The target is the bacterial sulfur carrier protein ThiS: MMQITVNGTVTKIPENLSMTELLEQLDLLGKRLAVEVNAELVPRSRFDEHRLAVDDQVEIIHAVGGG

The starting binder is an antibody Fv: VH: EVQLVQSGAEVKKPGASVKVSCKASGYFFTLFNMHWVRQAPGQGLEWIGGIQIILGKPIYRRKFQGRVTMTADTSTSTVYMELSSLRSEDTAVYYCARGEHNALDYWGQGTLVTVSS VL: DVQVTQSPSSLSASVGDRVTITCRSSQSTYDDYYDNRFSWYLHKPGKAPQLLIYEASTRASGVPDRFSGSGSGTDFTLTISSLQPEDFATYYCMQKDDDLATFGQGTKVEIK

Antibody residues are marked HC (heavy chain) or LC (light chain) and numbered sequentially along each chain. The structures here are predicted, and every binding outcome comes from scoring their interfaces, not from measurement.

The site spans strands, a helix and loops of ThiS. The HC loops CDR-H1 and CDR-H2 cover a largely uncharged patch including target V6, T9, I13, Q25 and L26. The LC meets a neighbouring target loop, where L29 lies between acidic D27 and basic K31.

The first variant combines HC I54V, LC R37S and LC D99T, and ranks worse than the starting design, our baseline. Valine shortens a side chain resting against target V6, T9 and L26, while threonine cannot keep the salt bridge from LC D99 to target K31. Either loss could matter, but the variant cannot be placed reliably on ThiS.

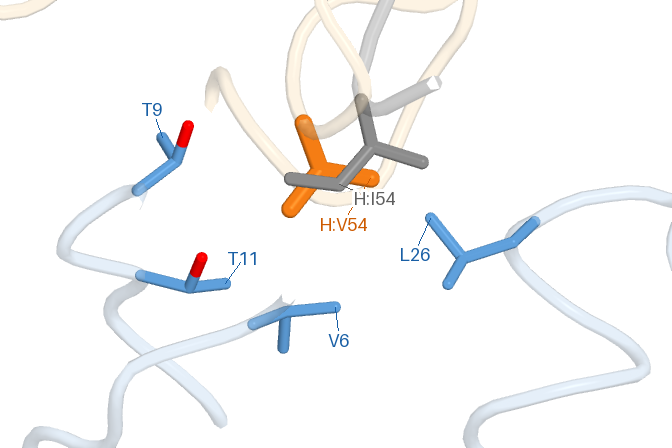
HC I54V beside target V6, T9, T11 and L26, with the old side chain gray, the new one orange and target residues blue. Each close-up shows one of several predicted models, with close polar atoms joined by dashes; only those that persist from model to model count as bonds in the text.

Together, HC L31P, HC I54W and LC Y33W are predicted to impair binding severely. In the baseline, HC L31 touches target I13 and Q25, and LC Y33 lies against target L29. Proline may distort CDR-H1 and the tryptophans may crowd their neighbours, although there is no dependable structure to confirm this.

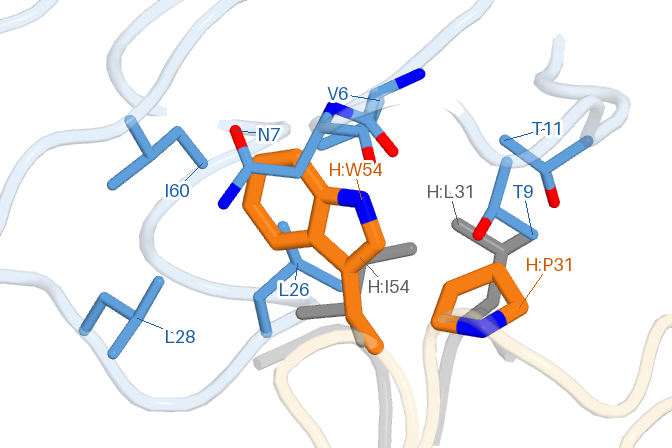
HC I54W and L31P, overlaid on the baseline pose, near target V6, T9, T11 and L26.

With HC L31Q, HC L55Y and LC D31L, the antibody is expected to be a much weaker binder. Glutamine brings a polar group to the contact with target I13, and tyrosine enlarges the residue beside target L28. The modelled arrangement is uncertain, so no single mutation can be blamed.

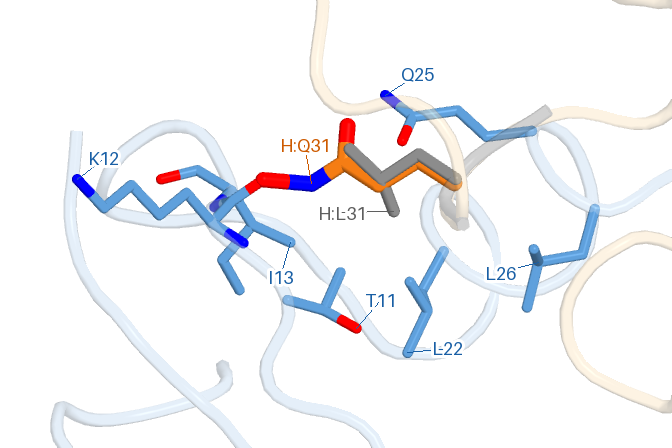
HC L31Q among target I13, L22, Q25 and L26.

HC E100Y alone leaves predicted binding about the same. This CDR-H3 glutamate only grazes target Q25, and the tyrosine finds no lasting partner, so little is lost or gained.

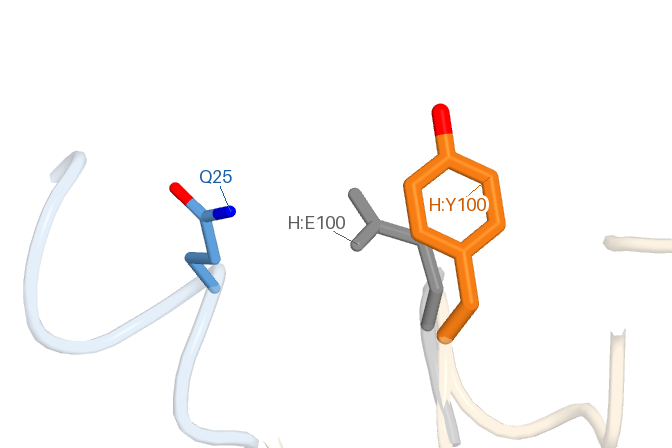
HC E100Y beside target Q25.

A variant carrying HC K57T, E100L and H101K also ranks level with the baseline. HC T57 gives up a faint contact with target H62, HC L100 brushes target Q25 and D27, and the HC K101 backbone hydrogen-bonds to D27. These shifts bring no clear benefit, and the starting design remains the baseline.

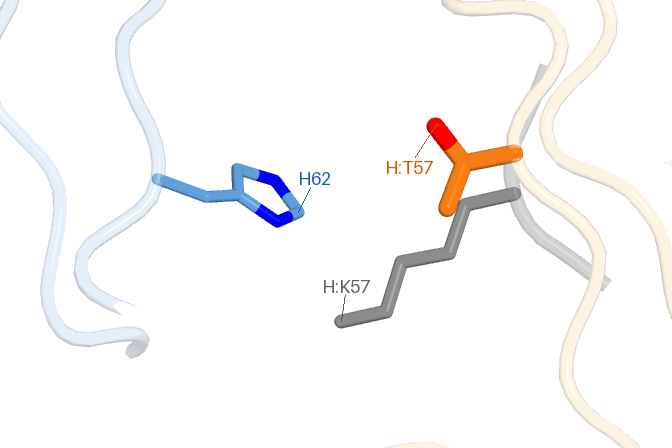
HC K57T beside target H62.

Combining HC T30Q, I54L and E100Y is predicted to improve binding greatly. In CDR-H1, the longer glutamine gives up packing against target T9 but keeps a hydrogen bond to T11, lies against that residue and reaches the V10 backbone. HC L54 retains the isoleucine's contacts and adds target T11, while HC Y100 now settles against target E24 and Q25.

Nearby, HC F28 extends its contact from target M1 and K12 to include I13 and P14. A closer fit along the target's strands plausibly contributes. HC E100Y was neutral alone, so the gain appears to need at least one of its companions. All three enter the new baseline.

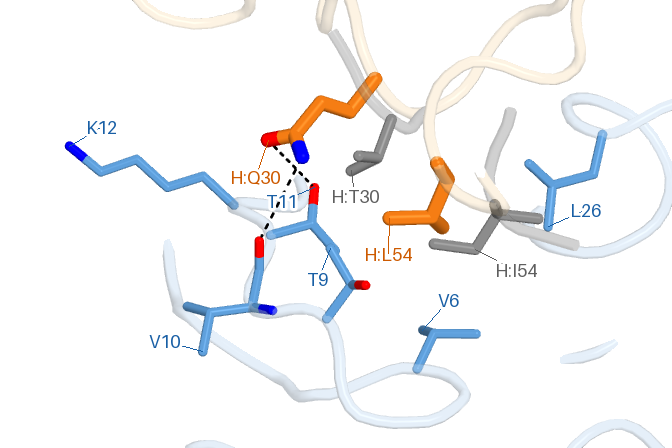
HC I54L and T30Q with target V6, T9, V10, T11 and L26.

HC F28N makes the antibody far less likely to bind, by the model. Asparagine forms a hydrogen bond to the target K12 backbone but surrenders the ring's packing across M1, K12, I13 and P14. The polar bond seems a poor exchange for that broad cover.

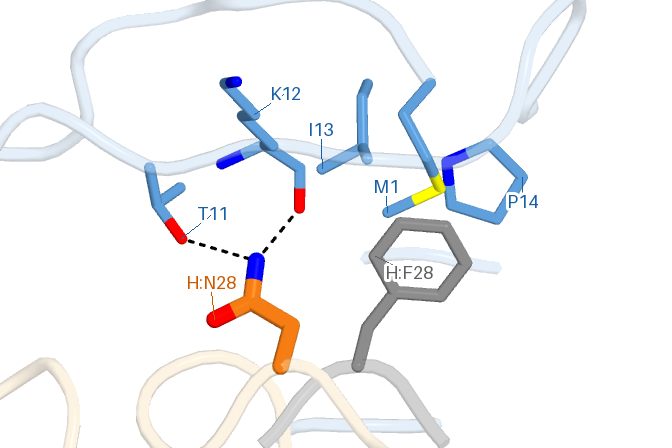
HC F28N with target M1, K12, I13 and P14.

HC H101K, now tested alone, is predicted to boost binding. The histidine's backbone hydrogen bond to target D27 gives way to lysine packing against target E24. A long, positive side chain may suit that acidic neighbour, although no salt bridge appears. The same mutation was part of a neutral variant earlier, where it lacked this contact, so its value probably depends on its surroundings. It joins the baseline.

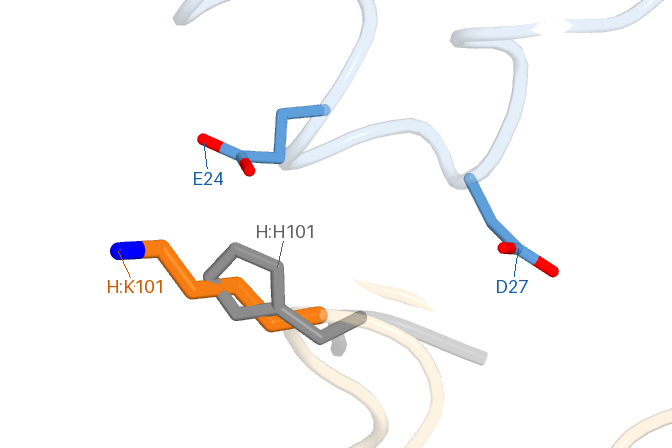
HC H101K with target E24 and D27.

The conservative set HC F32Y, HC N102S and LC K96R ranks about the same. Either aromatic ring rests on target Q25, either small polar residue skims target D27, and either basic residue forms a salt bridge with D27. An additional bridge from LC R37 to D27 brings no evident advantage, and the baseline stands.

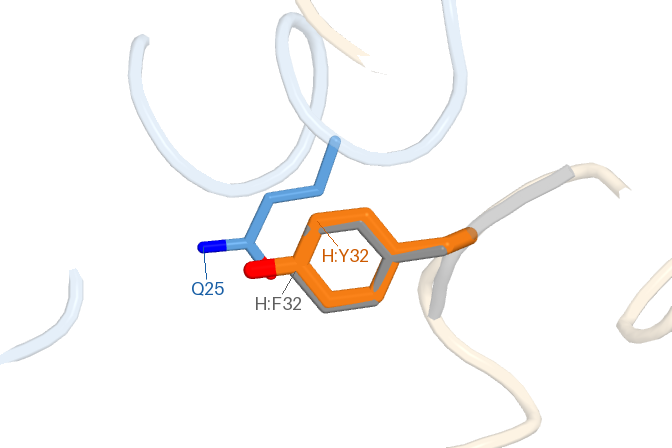
HC F32Y beside target Q25.

HC F28R is predicted to diminish binding sharply, and the model finds no convincing complex. As with asparagine, the likely cause is the loss of a nonpolar ring over target M1, I13 and P14. Arginine may also be repelled by target K12.

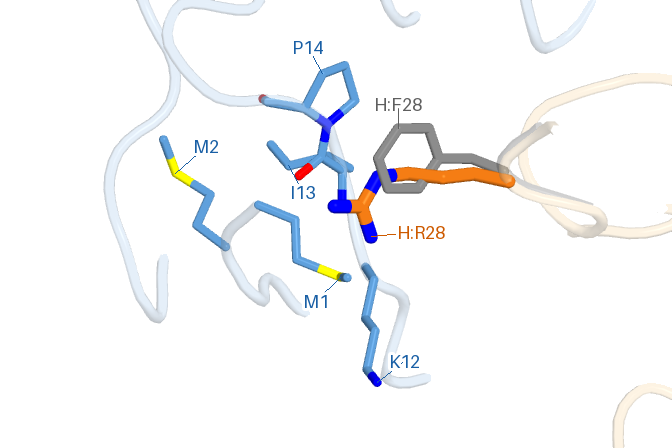
HC F28R, overlaid on the baseline pose, near target M1, K12, I13 and P14.

Next come HC F28M, HC L54F and LC D99T, which together rank far worse. Both HC positions stay hydrophobic, but methionine lacks a flat ring and phenylalanine may be too bulky beside target V6 and L26. The LC mutation again removes a charged partner of target K31. Without a trustworthy pose or separate tests, these explanations remain tentative.

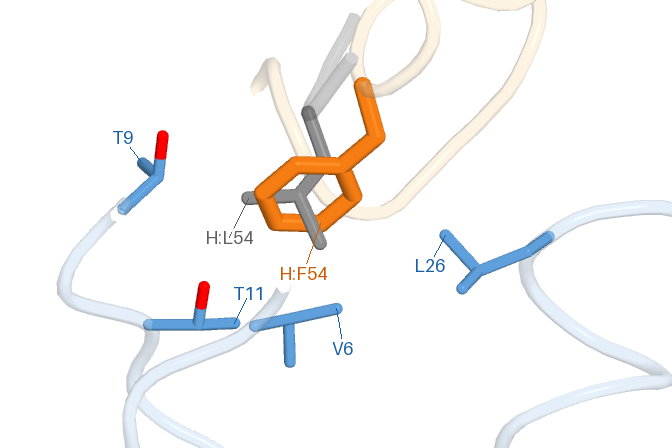
HC L54F with target V6, T9, T11 and L26.

The variant with HC K57E, LC R37K and LC A101L is expected to be a stronger binder. None of the new side chains touches ThiS consistently. Replacing LC R37 relieves a close approach between its positive charge and target K31, and HC N33 gains a hydrogen bond to target D27. These changes may help, but the contacts explain the result only partly. All three mutations are carried forward.

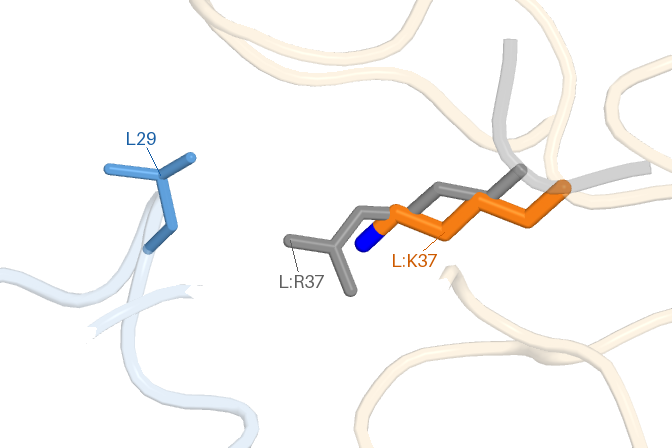
LC R37K near target L29.

Against this new baseline, LC K96S is predicted to impair binding. The CDR-L3 lysine forms a salt bridge with target D27, whereas the short, neutral serine makes no stable contact. Since arginine kept the bridge in a neutral variant, a positive charge with sufficient reach seems to be what matters.

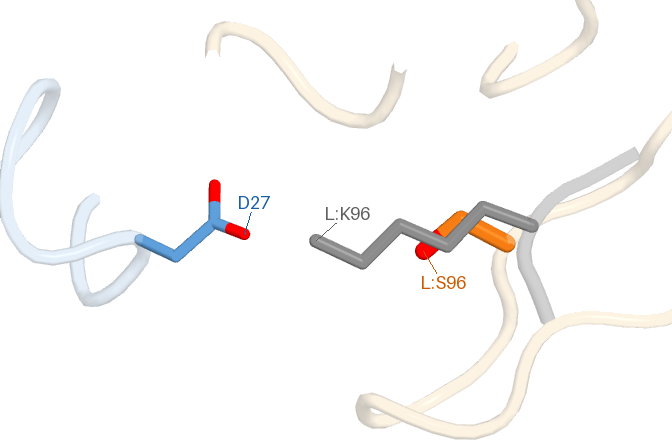
LC K96S beside target D27.

HC Y100L, HC N102S and LC Y34K yield a variant that is much less likely to bind, by the model. HC L100 still meets target Q25 but loses E24. The LC Y34 side chain had hydrogen-bonded to target E24 and leaned on L29, and lysine does neither. Losing the tyrosines is the likelier cause, since HC N102S appeared earlier without evident harm.

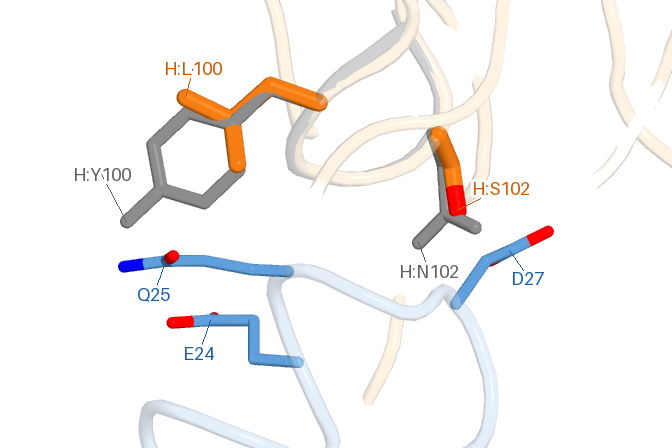
HC Y100L and N102S with target E24, Q25 and D27.

The single mutation HC Q52E ranks far worse, leaving no well-defined complex. The baseline glutamine, in CDR-H2, hydrogen-bonds to the target L26 backbone. Glutamate has nearly the same shape, but it cannot donate a hydrogen bond and would bring negative charge near target D27, either of which could explain the drop.

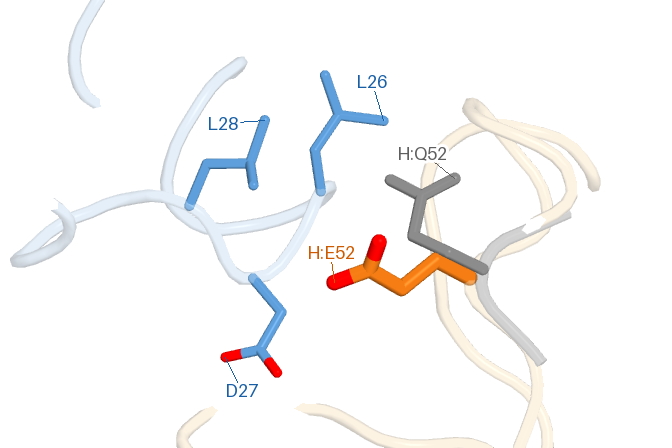
HC Q52E, overlaid on the baseline pose, near target L26, D27 and L28.

HC L54S is expected to give a much weaker binder. Serine forms hydrogen bonds with target T9 and T11 but loses leucine's packing against them and against V6 and L26. The bonds from HC Q30 to target T11 and from HC Q52 to target L26 also disappear. Leucine therefore seems both to fill this patch and to steady its neighbours.

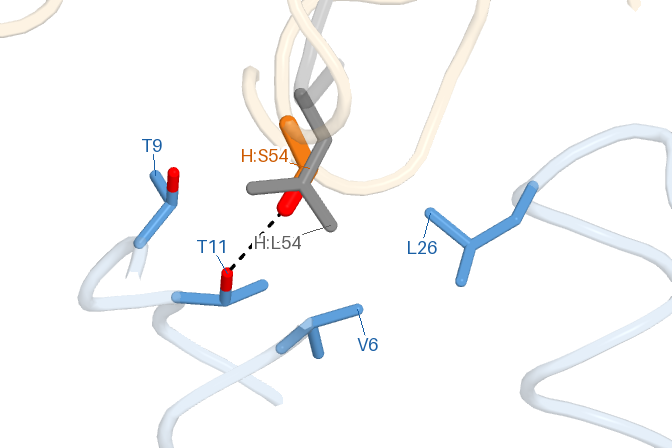
HC L54S with target V6, T9, T11 and L26.

The best design carries HC T30Q, I54L, K57E, E100Y and H101K, with LC R37K and A101L. It ranks far better than the start, and its interface is predicted with confidence.

Its sequence is: VH: EVQLVQSGAEVKKPGASVKVSCKASGYFFQLFNMHWVRQAPGQGLEWIGGIQILLGEPIYRRKFQGRVTMTADTSTSTVYMELSSLRSEDTAVYYCARGYKNALDYWGQGTLVTVSS VL: DVQVTQSPSSLSASVGDRVTITCRSSQSTYDDYYDNKFSWYLHKPGKAPQLLIYEASTRASGVPDRFSGSGSGTDFTLTISSLQPEDFATYYCMQKDDDLLTFGQGTKVEIK

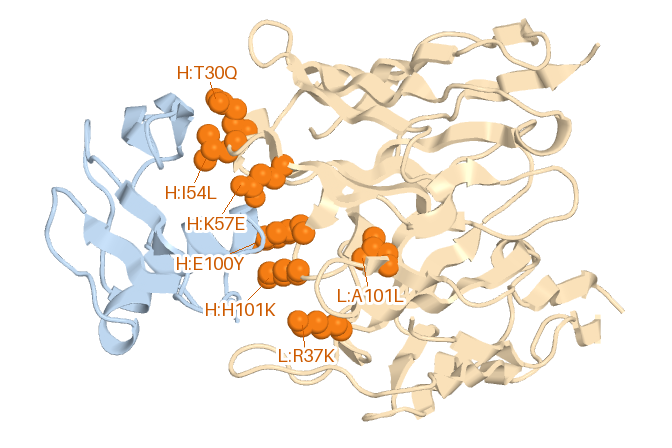
The final complex, with ThiS pale blue, the antibody pale orange and side chains that differ from the start as orange spheres.

Against ThiS, the predictions favor well-fitted hydrophobic anchors: phenylalanine at HC 28 over target M1, K12, I13 and P14, and leucine at HC 54 against target V6, T9, T11 and L26. Around them, they favor neutral glutamines at HC 30 and 52 that hydrogen-bond to the target backbone. Tyrosine at HC 100, lysine at HC 101 and tyrosine at LC 34 surround target E24, though only the lysine shows a benefit in isolation. At the charged loop, a basic residue at LC 96 suits target D27, while aspartates at LC 98 and 99 pair with target K31.

The models argue against trading either anchor's packing for polar contacts, placing an acid at HC 52 or removing the charge at LC 96. Evidence from combined mutations also suggests, less firmly, keeping HC L31 and avoiding bulky rings at HC 54.